Antibody variants against a bacterial KTSC domain-containing protein

The antibody Fv described here covers a largely helical surface of a bacterial KTSC domain-containing protein, along with the loops that border it. Hydrophobic side chains on this surface lie among serines, aspartates and exposed backbone. All structures and binding effects below are computed predictions, and none is an experimental measurement.

Target sequence: MYMNRIPVSSSNLASVGYDPGTQSLEVEFLHGGIYRYSGVPSSIYDGLMAADSHGTYFDRYVKKAGYSYQKIR

Starting Fv: VH: QVQLVQSGAEVKKPGASVKVSCKASGYTSTSRVIHWVRQAPGQGLEWMGYIIMFADSTNYHQNFKDRVTMTRDTSISTAYMELSRLRSDDTAVYYCARLGPTADPGLVFDPWGQGTTVTVSS VL: DIVMSQSPSSLSASVGDRVTITCKSSQSVLLERFGLNPLAWYQQKPGKSPKLLIYWADKLDSGVPDRFSGSGSGTDFTLTISSLQPEDFATYYCQQKFDPITFGQGTKLEIK

Structure prediction before any mutation:
């Protein structure tokens, strides 16, 4: 089941969704796959959406941060 | 470099609405999220919410969610904040601020608009 | 919601003094995975917009004089001005970045 995701302008990411109640971040990649990250604080999502580069921010503050994740498509 | 220029001061009666504009100039492709913050006379800063400019997606503070509407017009790089059913305690300076993209920041507001004074008096 | 409490609410000091302002949060603002606190300090002069001084609790914004410094982690944070200058009298606010965003009530710094 997918949450509502906002399309983003990025060379790597297609869309991003966040549920503050569950602290779940969903990321859809341009070259395939949708991943759900667990335990992501709202400040991380806010930074991702404000970043000059969504992809660079995602890599540093989500991907390399060690959150549990699940490929959901 | 980005600058935020807000609309001019407003005087309103209780029960009316006010719509404040915030125009981004400079490298506007980096003005992705605009926050709104107000400051009553002699008081501190109160966060009202934000709009994600490229998606017309909003998040309002619970205290304002019934009265505030944040919109944008991306063709002119402008965000709007409209507050309805005004009360005298809505008298404040209303600021827009960009959630700043400075290298590796702790998500700071930079820059801020110059502020728009809204006076609500009977 | 995370409440940010500043102390003192106001203080008077002389040029050259060392000034310390504290900010306490009602719950930890530490991003444990990074060892970073999304906490900022702003300076505001009368009639002007706030100006960023410090981000990540202890990182000085570009162009801010190095007499300003920030410290702290978790719930307890401090802004220090090592040698007060005439242009430093202003109101200072701390801010945390978890949803909803909240500010401290402010500290007004006056020169004797």
């Amino acid at each position: 089941m997918y949450m509502n995701r906002i399309p983003v302008s990025s060379s790597n990411l297609a869309s991003v969704g966040y549920d503050p109640g569950t602290q779940s971040l969903e990321v859809e990649f341009l070259h395939g796959g949708i991943y759900r990250y667990s335990g992501v604080p709202s400040s991380i999502y806010d930074g991702l959406m404000a970043a000059d580069s969504h992809g660079t921010y995602f890599d540093r503050y989500v991907k390399k941060a060690g959150y549990s994740y699940q490929k959901i498509r | 470099q980005v600058q935020l220029v807000q609309s001019g001061a407003e005087v309103k009666k209780p029960g009316a609405s006010v719509k404040v504009s915030c125009k981004a100039s400079g490298y506007t492709s980096t003005s992705r999220v605009i926050h709104w913050v107000r400051q009553a006379p002699g008081q501190g800063l109160e966060w009202m919410g934000y709009i994600i400019m490229f998606a017309d997606s909003t998040n309002y503070h619970q205290n304002f969610k019934d009265r505030v509407t944040m919109t944008r017009d991306t063709s002119i790089s402008t965000a709007y904040m409209e507050l309805s059913r005004l009360r005298s305690d809505d008298t404040a300076v209303y600021y827009c601020a960009r959630l700043g993209p400075t290298a590796d920041p702790g998500l700071v507001f930079d820059p801020w608009g110059q502020g728009t004074t809204v006076t609500v008096s009977s | 919601d995370i409440v940010m409490s500043q102390s003192p609410s106001s203080l008077s000091a002389s040029v050259g003094d060392r000034v310390t302002i504290t900010c306490k949060s009602s719950q930890s603002v530490l991003l444990e995975r990074f060892g970073l606190n999304p906490l900022a300090w702003y300076q505001q002069k009368p009639g002007k917009s706030p100006k960023l001084l410090i981000y990540w609790a202890d990182k000085l914004d570009s162009g801010v004089p190095d007499r300003f410094s920030g410290s702290g982690s978790g719930t307890d944070f401090t802004l220090t001005i090592s040698s007060l200058q005439p242009e430093d009298f202003a109101t200072y606010y701390c801010q945390q970045k978890f949803d909803p965003i909240t500010f401290g009530q402010g500290t007004k710094l006056e020169i004797k």

Residues are numbered sequentially along each chain, without an antibody numbering scheme. Each design is made from, and compared with, the best one so far, called the parent.

Heavy-chain P101L, in CDR-H3, is predicted to strengthen binding greatly. The proline only grazes target Ala50 and Asp52, whereas leucine rests against Gly47, Ala50, Ala51 and Tyr57. The small target residues probably leave room for a longer hydrophobic side chain to bury more surface. Although heavy-chain Val33 loses its packing against target Ala50, this design becomes the parent.

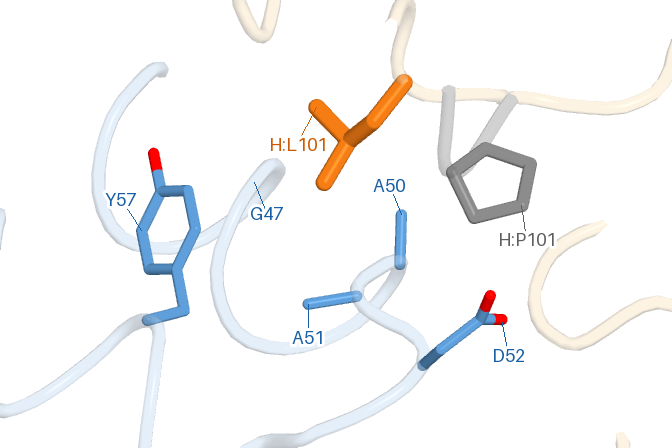
Heavy-chain P101L, with the old side chain in gray, the new one in orange, and target Gly47, Ala50, Ala51, Asp52 and Tyr57 in blue. These views use one predicted model apiece and draw its polar contacts as dashes; only those that persist from model to model count as bonds in the text.

Heavy-chain R32N with heavy-chain L101Y is expected to reduce affinity sharply. In the parent, the CDR-H1 arginine lies against target Ala50 and hydrogen-bonds to His54 and the backbone of Ala51 and Asp52. The variant cannot be placed reliably on the target, so its contacts are unknown. Asparagine may be too short for those bonds, or tyrosine too bulky for the leucine's site.

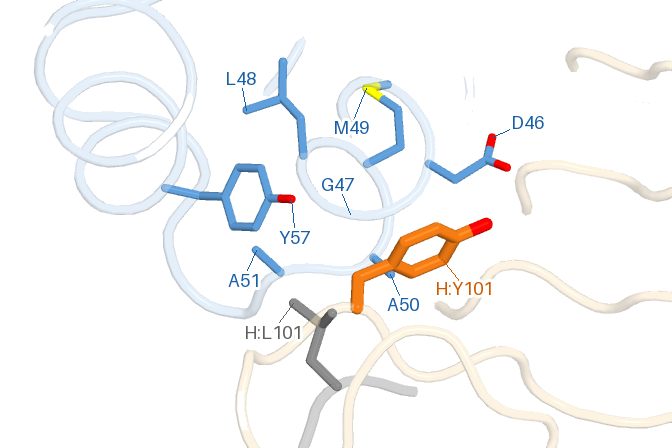
Heavy-chain L101Y overlaid on the parent's pose, near target Gly47, Ala50, Ala51 and Tyr57.

With heavy-chain L107E and light-chain K97R, the modelled interface deteriorates severely. The CDR-H3 leucine covers target Ser43, Asp46 and Gly47, while the CDR-L3 lysine skims Ser42, Ser43 and Asp46. No dependable binding geometry emerges for the variant. Glutamate could be repelled by target Asp46, but the arginine may also contribute.

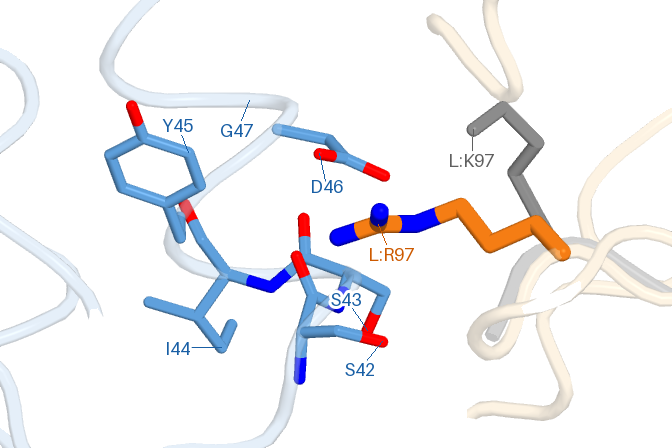
Light-chain K97R overlaid on the parent's pose, beside target Ser42 through Gly47.

Light-chain R33K with light-chain F98Y is predicted to weaken binding. In CDR-L1, arginine hydrogen-bonds to the backbone of target Ala65 and Gly66 and leans on Tyr67; lysine touches Ala65 and Tyr67 without those bonds. In CDR-L3, phenylalanine contacts target Pro41 and Ser43, but tyrosine retains only Pro41. Either loss could explain the decline, and the parent stays.

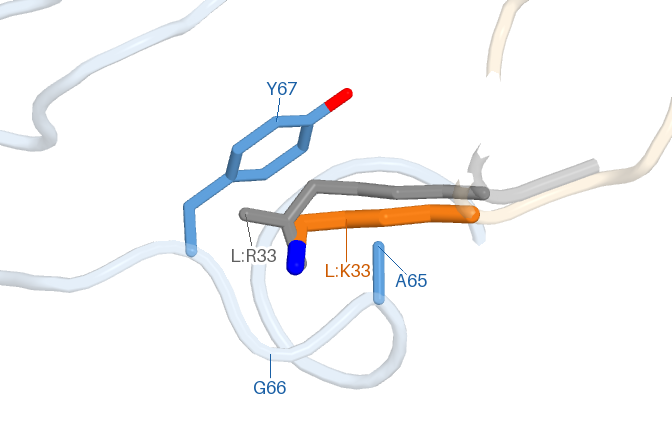
Light-chain R33K beside target Ala65, Gly66 and Tyr67.

Light-chain R33H is expected to reduce affinity greatly. The variant's position on the target is too uncertain to show what replaces the arginine's contacts. A short, rigid histidine may fit poorly against target Ala65, Gly66 and Tyr67, though no modelled contact confirms this.

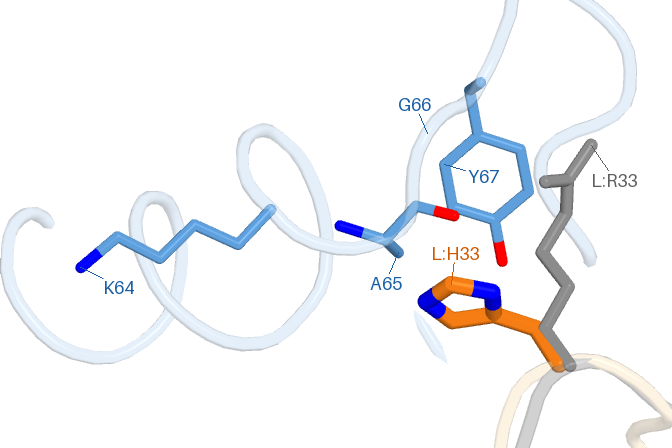
Light-chain R33H overlaid on the parent's pose, near target Lys64, Ala65, Gly66 and Tyr67.

Heavy-chain F54Y, in CDR-H2, is predicted to weaken binding substantially. Phenylalanine sits against target Val8, Met49 and His54, and the tyrosine variant has no reliable placement. The only addition is a hydroxyl, which suggests that this largely nonpolar site lacks either room or a hydrogen-bond partner for it.

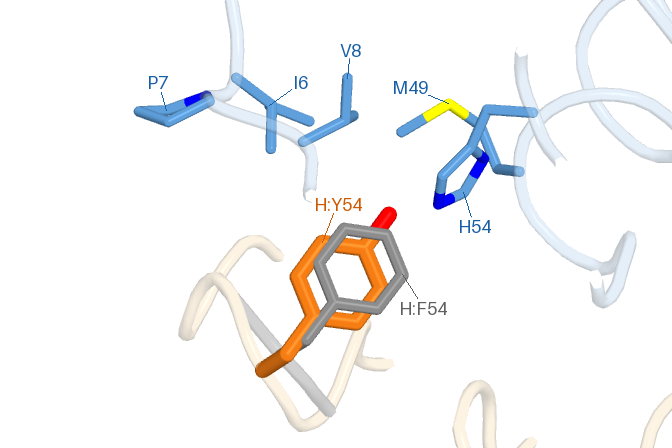
Heavy-chain F54Y overlaid on the parent's pose, near target Ile6, Val8, Met49 and His54.

With light-chain I101Y, in CDR-L3, the modelled interface improves greatly. Isoleucine makes no consistent contact with the target, but tyrosine reaches Asp46, packing against it and forming a hydrogen bond. The ring appears to span the gap and bring a donor to the acidic residue. Light-chain Lys97 also gains a backbone hydrogen bond to target Ser43, and the mutation is carried forward.

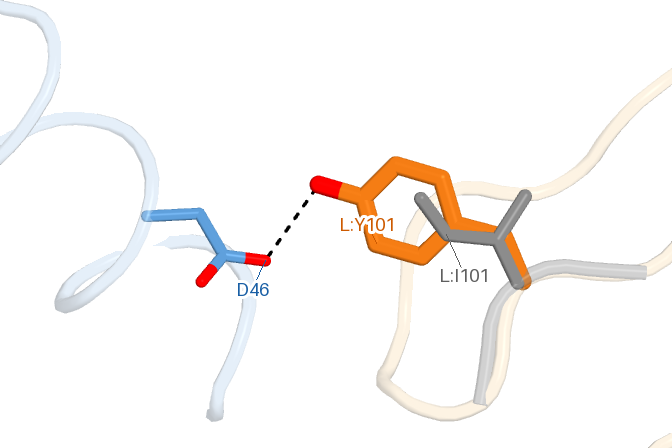
Light-chain I101Y beside target Asp46.

Light-chain Y101F is expected to reduce affinity. Phenylalanine still rests on target Asp46 but cannot make the hydrogen bond. Because only the hydroxyl is removed, the comparison suggests that this bond supplies part of tyrosine's benefit. The parent keeps tyrosine.

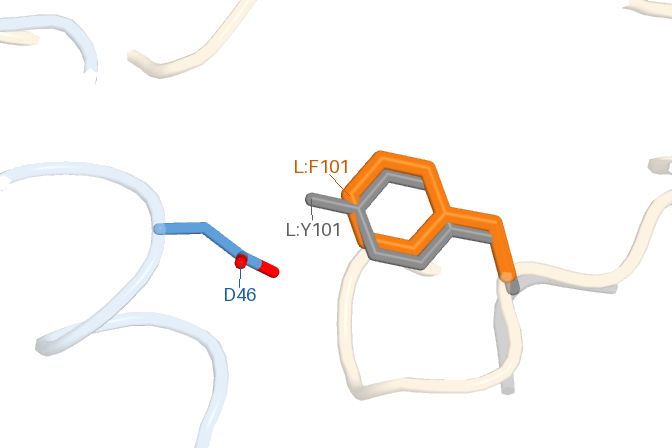
Light-chain Y101F beside target Asp46.

Heavy-chain V33Y with light-chain L31I is predicted to weaken binding markedly. The CDR-H1 valine only brushes target Met49 and Ala50, whereas tyrosine contacts Asp46 and Met49 and hydrogen-bonds to Asp46. In CDR-L1, isoleucine keeps the leucine's contact with target Pro41 but loses Ile44. Elsewhere, heavy-chain Arg32 loses its bond to the target Asp52 backbone, heavy-chain Leu99 its packing against target Ala50, and light-chain Lys97 its bond to target Ser43. These losses seem to outweigh the new hydrogen bond, though either mutation could cause them.

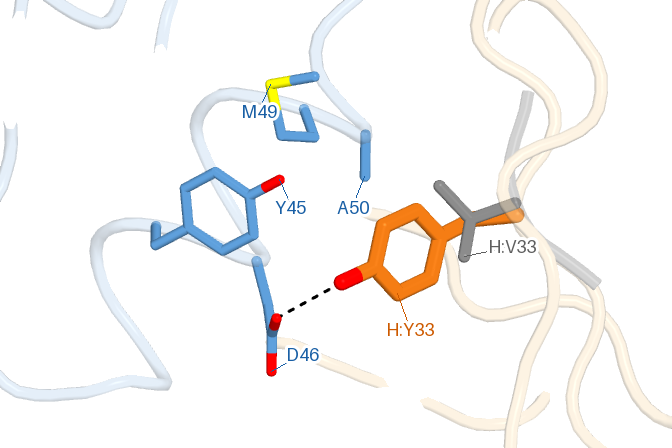
Heavy-chain V33Y beside target Tyr45, Asp46, Met49 and Ala50.

Heavy-chain P105G with light-chain R33K is expected to enhance affinity. The CDR-H3 proline lies against target Tyr61, which glycine scarcely reaches. Lysine again contacts target Ala65 and Tyr67 while giving up the arginine's bonds to the backbone. These contacts do not explain the gain. Glycine might let CDR-H3 relax, but neither mutation is tested alone. Both enter the parent.

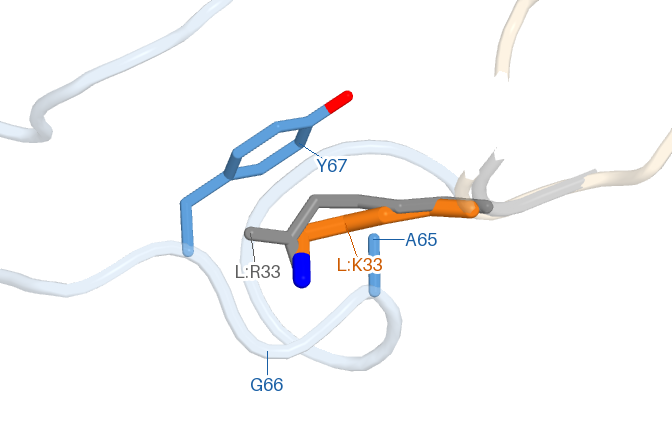
Light-chain R33K with target Ala65, Gly66 and Tyr67.

With heavy-chain F54W and heavy-chain A55L, the modelled interface deteriorates greatly. Tryptophan keeps the phenylalanine's contacts with target Met49 and His54 but loses Val8, while leucine adds Pro7 to the alanine's contact with Ile6. Heavy-chain Ser57 comes away from target Ile6, and the parent's salt bridge between heavy-chain Arg32 and target Asp52 disappears. The combined bulk may displace CDR-H2.

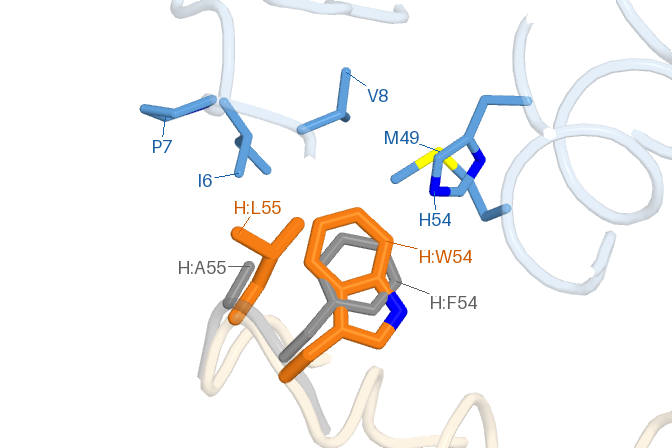
Heavy-chain F54W and A55L beside target Ile6, Pro7, Val8, Met49 and His54.

Heavy-chain L107T is predicted to weaken binding sharply. Leucine covers target Ser43 and Asp46, whereas threonine makes only glancing contact with Ser43 and Gly47. Light-chain Leu31 also loses target Ile44, and light-chain Lys97 its bond to target Ser43. The longer, nonpolar leucine probably helps seat both chains against this helix.

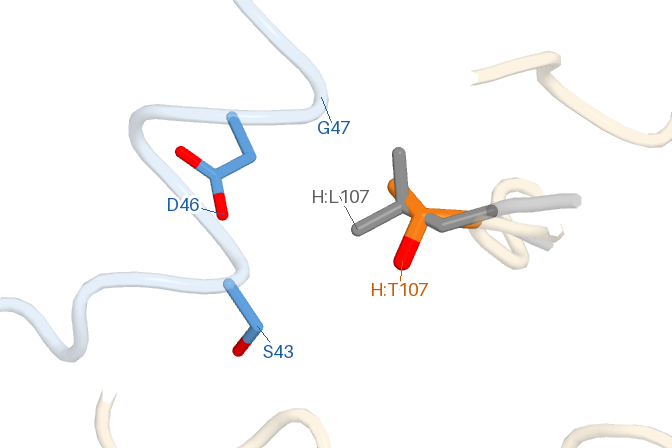
Heavy-chain L107T beside target Ser43, Asp46 and Gly47.

Heavy-chain L107A with light-chain F34E is expected to reduce affinity substantially. Alanine holds none of the leucine's contacts. The CDR-L1 phenylalanine lies among target Ile44, Tyr61 and Ala65; glutamate keeps Ile44 but otherwise turns to Tyr67, touching and hydrogen-bonding to it. Heavy-chain Arg32 gains a hydrogen bond to target His54. The polar gains apparently cannot repay the hydrophobic packing lost across the two positions.

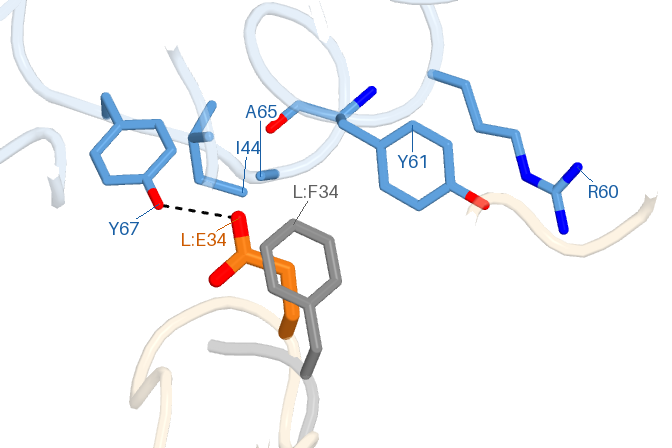
Light-chain F34E beside target Ile44, Arg60, Tyr61, Ala65 and Tyr67.

Light-chain K33I leaves predicted affinity essentially unchanged. Isoleucine meets target Ala65 and Tyr67 just as lysine does, suggesting that a positive charge is dispensable here. Heavy-chain Arg32 loses its salt bridge to target Asp52 with no evident net cost. Lysine remains in the parent.

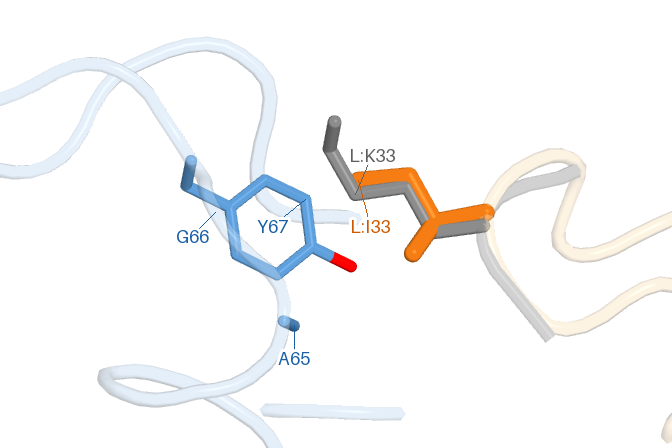
Light-chain K33I beside target Ala65, Gly66 and Tyr67.

With heavy-chain R32H and light-chain P38L, the modelled interface deteriorates. Histidine preserves the contact with target Ala50 and the bond to the Ala51 backbone, but loses all of the arginine's interactions with Asp52, plausibly because it is shorter and mostly neutral. Leucine hardly meets target Ser43, where the CDR-L1 proline rests. Heavy-chain Leu107 and light-chain Lys97 also lose their hold on that serine, and light-chain Phe98 trades packing against target Pro41 for a backbone bond to Ser42. New contacts from heavy-chain Val33 to target Met49 and heavy-chain Phe54 to target Ile6 do not appear to compensate. Each mutation's share is unresolved.

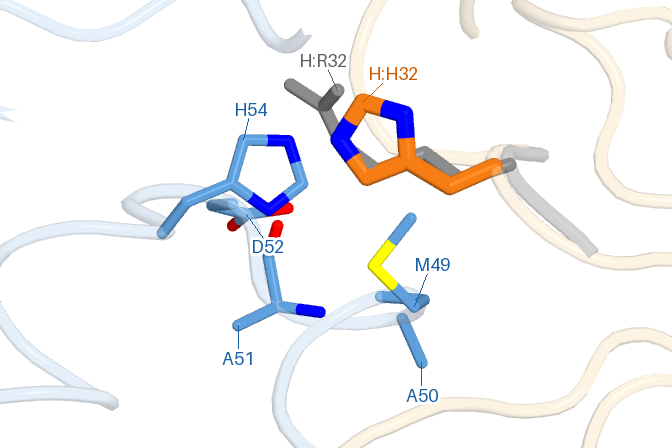
Heavy-chain R32H beside target Met49, Ala50, Ala51, Asp52 and His54.

The best design overall carries heavy-chain P101L and P105G with light-chain R33K and I101Y. It is predicted to bind much more strongly than the starting Fv, and its interface is modelled with confidence.

Final Fv: VH: QVQLVQSGAEVKKPGASVKVSCKASGYTSTSRVIHWVRQAPGQGLEWMGYIIMFADSTNYHQNFKDRVTMTRDTSISTAYMELSRLRSDDTAVYYCARLGLTADGGLVFDPWGQGTTVTVSS VL: DIVMSQSPSSLSASVGDRVTITCKSSQSVLLEKFGLNPLAWYQQKPGKSPKLLIYWADKLDSGVPDRFSGSGSGTDFTLTISSLQPEDFATYYCQQKFDPYTFGQGTKLEIK

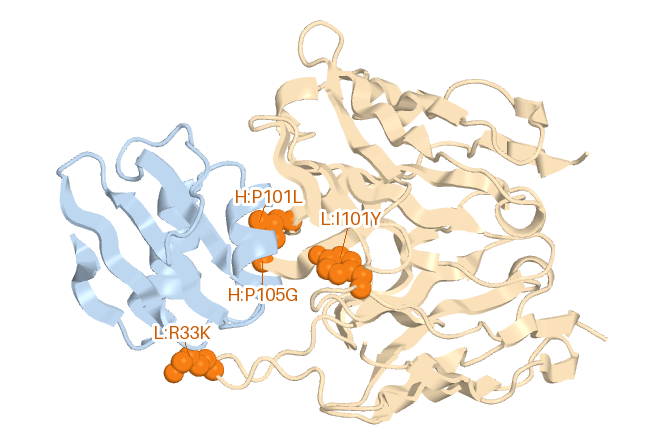
The final complex, with the target in pale blue, the binder in pale orange and the side chains that differ from the start as orange spheres.

Along the target helix from Ser42 to Ala50, the predictions favor leucine at heavy-chain positions 101 and 107, and a tyrosine at light-chain 101 that can hydrogen-bond to target Asp46. On the flanks they favor phenylalanine at heavy-chain 54, against target Val8, Met49 and His54. With support only from paired mutations, they also favor keeping light-chain Phe34 against target Ile44 and Tyr61, keeping heavy-chain Arg32 at the target Ala51–Asp52 loop, and combining heavy-chain Gly105 with light-chain Lys33. In that setting, isoleucine serves about as well as the lysine.

The predictions argue against small or polar residues at heavy-chain 107, a hydroxyl or extra bulk around heavy-chain 54, and histidine at light-chain 33. They favor an added hydrogen bond where the surrounding packing survives, and disfavor designs that gain one while giving up that packing.